The target is a DUF3263 domain-containing protein from Gordonia, possibly just one domain of it, and the binder is a nanobody.

Target sequence: MARSATVGHADELIRFARAWAPFGGPGDEVFVTFGVGQAEFYQRVMSALATNSGGLPVCEAADLQRHCRRQLALLRAGARPSR

Starting nanobody: QVQLQESGGGLVQAGGSLRLSCAASGGTSSLKAMAWFRQAPGKAREFAAGIDLKEGVTDYEDSVKGRFTISRDNAKNTMYLQMNSLKPEDTAVYYCAAATSSFVSSRNDLSAWDYWGKGTQVTVSS

Predicted structure:
Amino acid sequence: MARSATVGHADELIRFARAWAPFGGPGDEVFVTFGVGQAEFYQRVMSALATNSGGLPVCEAADLQRHCRRQLALLRAGARPSR
Amino acid sequence: QVQLQESGGGLVQAGGSLRLSCAASGGTSSLKAMAWFRQAPGKAREFAAGIDLKEGVTDYEDSVKGRFTISRDNAKNTMYLQMNSLKPEDTAVYYCAAATSSFVSSRNDLSAWDYWGKGTQVTVSS
């Protein structure tokens, strides 16, 4: 008994993303906490949201999804060879 | 409505310490984050330190990291900024700010912070 509301890795990712959102995202704290780069972090958060992990209200989940897409787009643009 | 009141500012010699307080009152249950911003003469208001009110995550501007510590006493709805090893360049008006929600691109997006205090002056002399 007592596994019906198990907090998984997906919930942890979502909580971390929400906690850092007021500060524009976690930056390098992602690697310290999860051992991955920022781009993979946001991809994992979006995957977690797609499975309805974290139990967020619909509007907040949509906002977090949009935030993740924006951050991922910025990271990919910054990784391109442009000067 | 949320009201924020700063205290603890003053004049201190370089190398000294100050502790700022920000008391929050009103409908504080909607708050998700609080922060200290500072504005030096002739400069833009900038993020100094912040704390997430649910998980307790803290974030610091690089120039204050290791010297400043943000904390919160949930029972008193009060946020603190312990400022150690103060330098003349820390001279500024320090503002308490609070946010009810936001997914923003930058912590220096002032429009993302819904409530502001009046500010408290910190002056660090050489």

Numbering is sequential along each chain, with no antibody scheme applied. The target's site includes a helical stretch from Arg15 to Ala21, the adjoining Pro22–Phe23–Gly24 loop, helical residues between Asp63 and Leu74, and Arg80 and Arg83 in the tail. Every structure and binding effect here is computed, not measured. Each mutant alters the incumbent, the best nanobody so far, and is compared with it.

## Mutant 1: Ser105Thr

Ser105Thr, in CDR3, is predicted to bind more tightly. The serine only grazes target Gly24, Arg70 and Gln71, whereas threonine rests against Arg70 and Leu74, and the binder's Ser102 gains contact with target Pro22. The extra methyl group probably supplies some nonpolar packing. This becomes the incumbent.

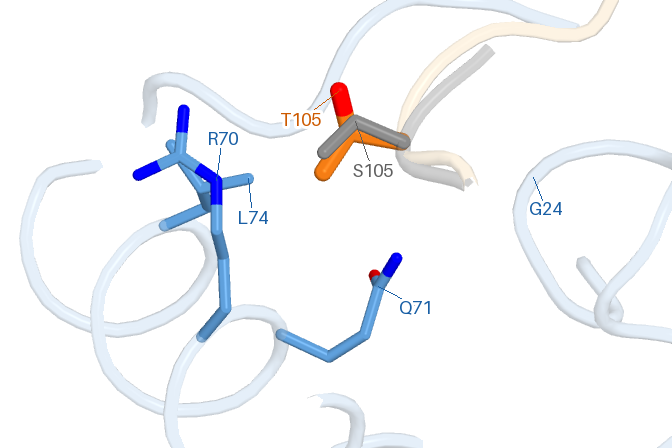
Ser105Thr near target Gly24, Arg70, Gln71 and Leu74, with the old side chain gray, the new one orange and target residues blue. Here and below, any dashes link polar atoms that lie close in one sampled model; the text follows the consensus of the predictions, so the two can differ.

## Mutant 2: Val57Pro

With Val57Pro in CDR2, predicted binding is weaker. Valine lies against target Ala19 and Trp20, but the mutant has no reliable placement. Proline restricts the backbone, which this version of the loop may tolerate poorly. The incumbent stays.

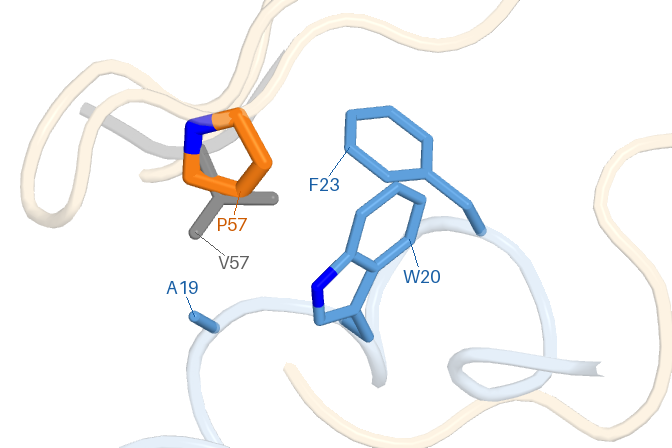
Val57Pro beside target Ala19, Trp20 and Phe23.

## Mutant 3: Ala33Tyr, Asp59Ile, Ser102Gln, Phe103Leu

Together, Ala33Tyr, Asp59Ile, Ser102Gln and Phe103Leu are strongly disfavored by the calculation. In the incumbent, Ala33 (CDR1) and Ser102 touch target Pro22. Asp59 meets target Trp20 and Phe23 and pairs with Arg83, while Phe103 nestles among target Ala21, Asp63, Leu64 and His67. Isoleucine cannot keep the salt bridge, but with four changes and an uncertain complex, no single one can be blamed.

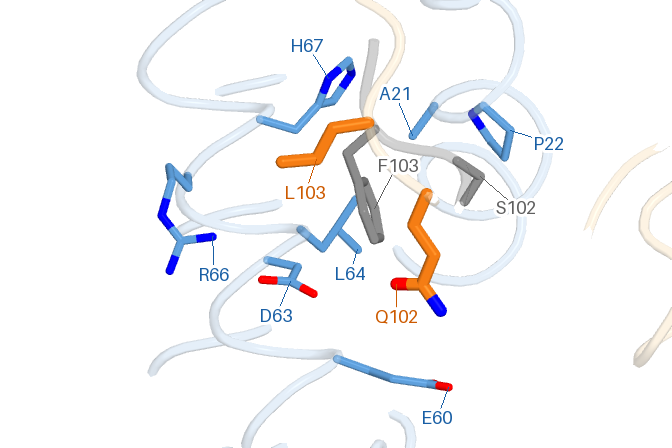
Phe103Leu and Ser102Gln, with target residues including Ala21, Pro22, Asp63, Leu64 and His67.

## Mutant 4: Asp52Trp, Thr58Ser, Phe103Met, Thr105Trp

The combination of Asp52Trp, Thr58Ser, Phe103Met and Thr105Trp is predicted to bind far worse. Asp52 normally contacts target Ala19, and Thr58 brushes target Trp20. Two tryptophans may crowd the site while position 103 loses its ring, though no dependable model emerges to check this.

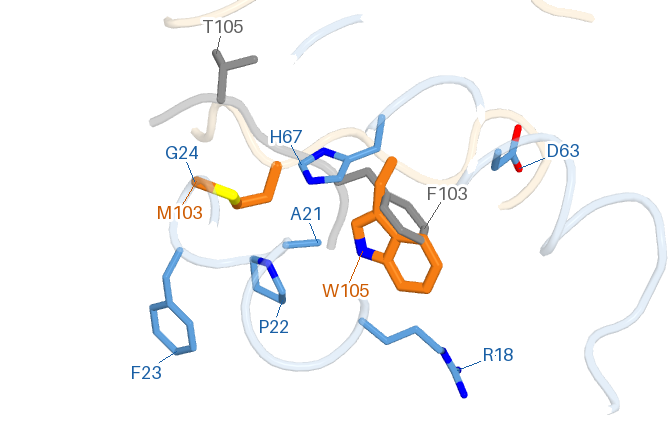
Phe103Met and Thr105Trp, with the target's Ala21–Gly24 stretch, Asp63 and His67.

## Mutant 5: Ser106Asp

Ser106Asp, in CDR3, is predicted to bind more weakly and is set aside. Both side chains just skim target Gly24, so the contacts do not explain the loss.

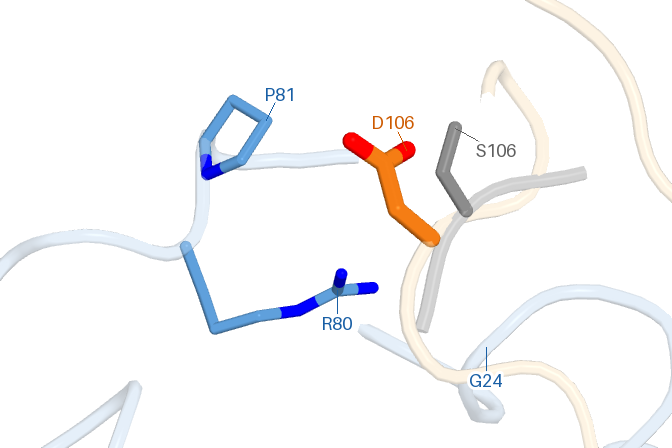
Ser106Asp near target Gly24, Arg80 and Pro81.

## Mutant 6: Ser101Gly

For Ser101Gly, also in CDR3, predicted binding is much weaker. The serine makes no lasting contact with the target, yet the mutant cannot be placed with confidence. Glycine may loosen the loop in this background. The incumbent holds.

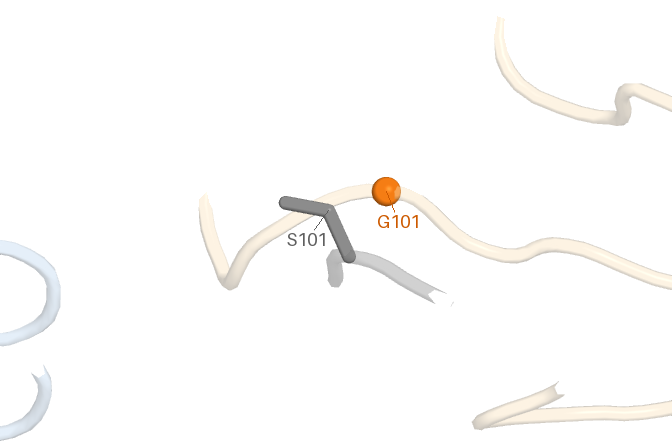
Ser101Gly, with no target residue close enough to be drawn.

## Mutant 7: Arg107Ser

Arg107Ser is heavily disfavored by the calculation. This CDR3 arginine lies against target Phe23 and Arg83 and hydrogen-bonds to the Arg83 backbone, despite the nearby like charge. Serine is probably too short to do the same, and the mutant's position is unresolved.

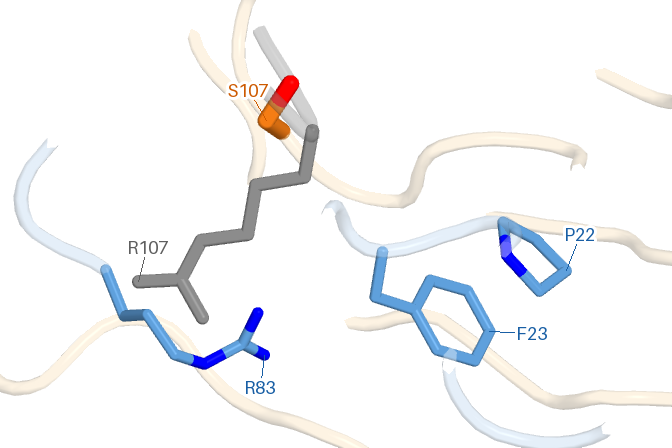
Arg107Ser laid onto the earlier design's pose, with target Pro22, Phe23 and Arg83.

## Mutant 8: Asp52Asn, Val57Pro, Ser101Gly, Ser106Asp

Combining Asp52Asn, Val57Pro, Ser101Gly and Ser106Asp gives stronger predicted binding, and all four are carried forward. Where aspartate simply touched target Ala19, Asn52 hydrogen-bonds to its backbone and contacts Phe23. Pro57 keeps valine's contacts, Gly101 grazes target Pro22, and Asp106 still skims target Gly24.

Elsewhere, the binder's Val104 and Thr105 gain backbone hydrogen bonds with target Gly24 and Gln71, respectively. Ala33 shifts from target Pro22 to Phe23, Ser102 leaves Pro22, and the binder's Lys54 no longer sits near the like charge of target Arg18.

Three of these mutations were disfavored singly, so context matters. Asn52, whose amide can donate a hydrogen bond, is a plausible contributor, but Asp52Asn is never tested alone.

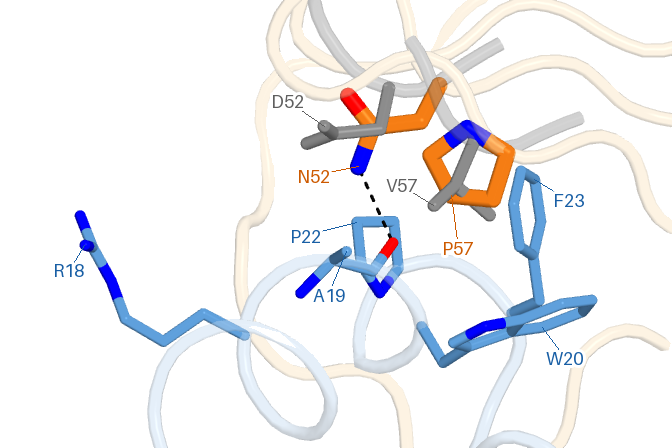
Val57Pro and Asp52Asn, with target Arg18, Ala19, Trp20, Pro22 and Phe23.

## Mutant 9: Asn52Phe

Asn52Phe is predicted to bind much more weakly, so asparagine stays. A phenyl ring cannot donate the hydrogen bond to target Ala19 and may be too bulky here, although the modelled complex is too uncertain to tell.

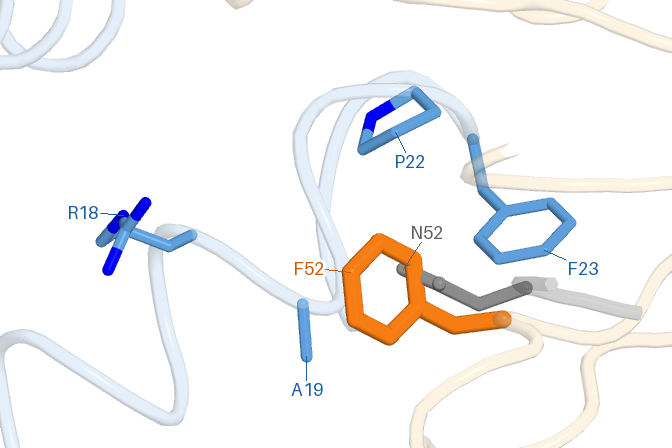
Asn52Phe among target Arg18, Ala19, Pro22 and Phe23.

## Mutant 10: Ala99Lys

Ala99Lys, at the start of CDR3, is favored by the calculation and joins the incumbent. Alanine has no steady partner, while lysine reaches the backbone of target Pro22 and hydrogen-bonds to it. The binder's Val104 moves from target Pro22 to Phe23 and gives up its hydrogen bond with Gly24. The new bond from lysine probably outweighs that loss.

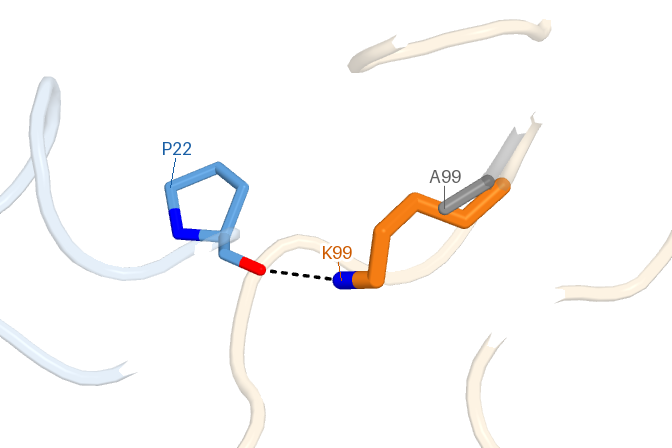
Ala99Lys with target Pro22.

## Mutant 11: Glu55Leu, Thr105Asp, Arg107Gly, Trp113Phe

Predicted binding is far weaker with Glu55Leu, Thr105Asp, Arg107Gly and Trp113Phe. The set removes Glu55's salt bridge to target Arg15, replaces the threonine against target Arg70, and shrinks two side chains that touch target Phe23. No convincing complex results, and the individual costs cannot be separated.

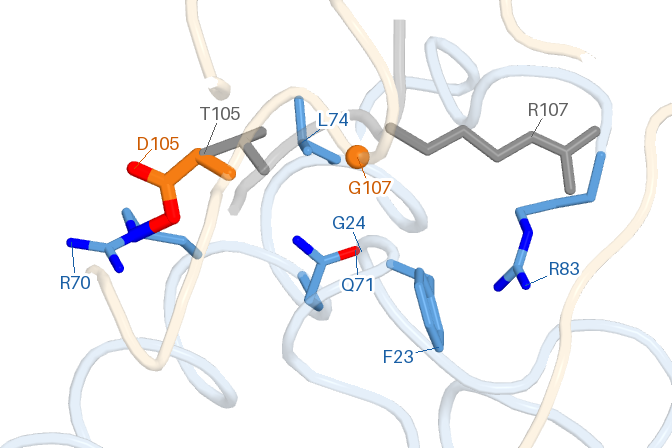
Thr105Asp and Arg107Gly, with target residues including Phe23, Arg70, Gln71 and Arg83.

## Mutant 12: Glu55Trp

Glu55Trp, in CDR2, is predicted to bind worse and is dropped. Tryptophan settles against target Arg18 and Ala19 but gives up glutamate's contact and salt bridge with Arg15. The charge pair appears to be worth more than the new packing.

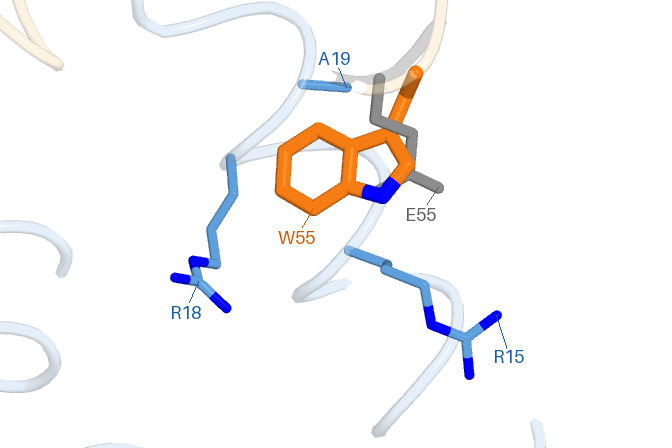
Glu55Trp beside target Arg15, Arg18 and Ala19.

## Mutant 13: Arg107Gln

The calculation disfavors Arg107Gln. Glutamine removes the like charge near target Arg83 and hydrogen-bonds to the backbone of target Phe23, but it loses arginine's packing against both residues, which seems to count for more. The incumbent keeps arginine.

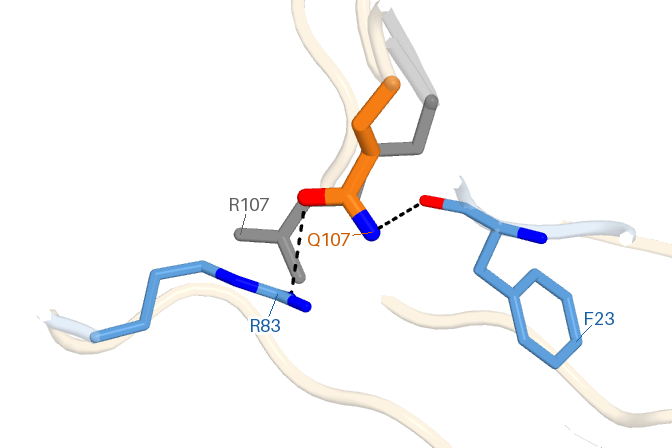
Arg107Gln with target Phe23 and Arg83.

## Mutant 14: Arg107Glu

With Arg107Glu, predicted binding is weaker. Glutamate still touches target Phe23 and forms a salt bridge with Arg83, yet the incumbent stands. Like serine and glutamine, it is shorter than arginine, suggesting that packing against both target residues matters more here than complementary charge.

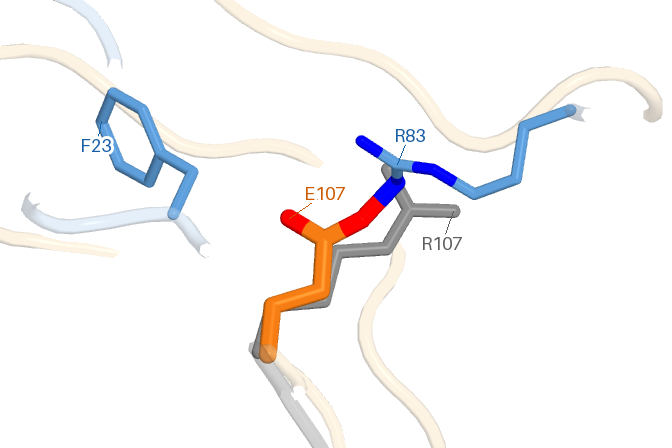
Arg107Glu with target Phe23 and Arg83.

## Mutant 15: Gly50Gln, Asp59Gln, Gly101Phe, Phe103Tyr

The mutant carrying Gly50Gln, Asp59Gln, Gly101Phe and Phe103Tyr is predicted to bind far worse. It adds bulk where the two glycines brush target Phe23 and Pro22, neutralizes the partner of target Arg83, and puts a hydroxyl on the ring at 103. Any of these could contribute, and the placement is unreliable.

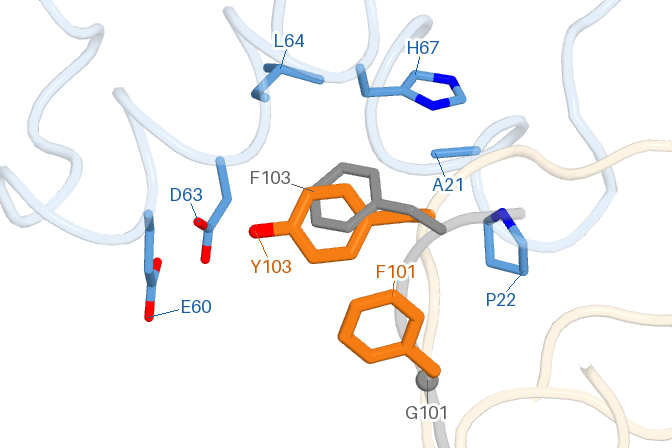
Phe103Tyr and Gly101Phe laid onto the earlier design's pose, with target residues including Ala21, Pro22, Asp63, Leu64 and His67.

## Mutant 16: Asn52Tyr

Asn52Tyr is predicted to bind more weakly. Tyrosine leans on target Ala19 and Pro22, but asparagine's hydrogen bond and Phe23 contact are gone. As with phenylalanine, a ring seems a poor substitute for the small amide.

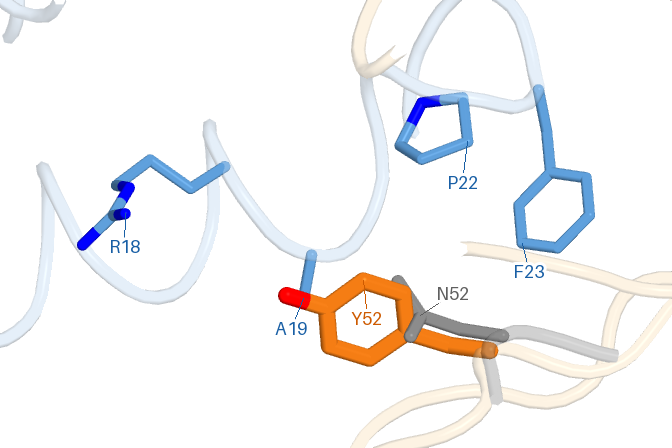
Asn52Tyr among target Arg18, Ala19, Pro22 and Phe23.

## What the predictions favor

The best design is mutant 10, carrying Asp52Asn, Val57Pro, Ala99Lys, Ser101Gly, Ser105Thr and Ser106Asp. It is predicted to bind far better than the starting nanobody, with a confidently modelled interface.

Final nanobody: QVQLQESGGGLVQAGGSLRLSCAASGGTSSLKAMAWFRQAPGKAREFAAGINLKEGPTDYEDSVKGRFTISRDNAKNTMYLQMNSLKPEDTAVYYCAAKTGSFVTDRNDLSAWDYWGKGTQVTVSS

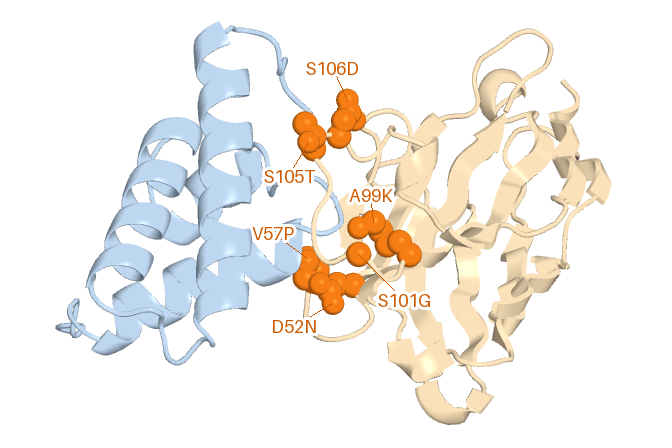
The final complex, target pale blue and binder pale orange, with side chains that differ from the start as orange spheres.

The predictions favor a binder that surrounds target Phe23, here using Ala33, framework Phe47, Asn52, Asp59, Val104, Arg107 and Trp113. They also favor hydrogen-bond donors for the target's backbone: a small amide at 52 for Ala19 and a long lysine at 99 for Pro22. The binder's Val104 adds a backbone-to-backbone bond with target Ala21.

Around that center, the preferred design has acidic residues at 55 and 59 for target Arg15 and Arg83, threonine at 105 against target Arg70, and a long arginine at 107. Phe103 sits among target Ala21, Asp63, Leu64 and His67 and is worth keeping, although it, like Asp59, is only ever replaced alongside other mutations.

The calculations argue against aromatic rings at 52, trading the salt bridge at 55 for bulk, and shortening Arg107, even to match charges. Pro57, Gly101 and Asp106 are favored only as a set with Asn52, and should not be assumed to help on their own.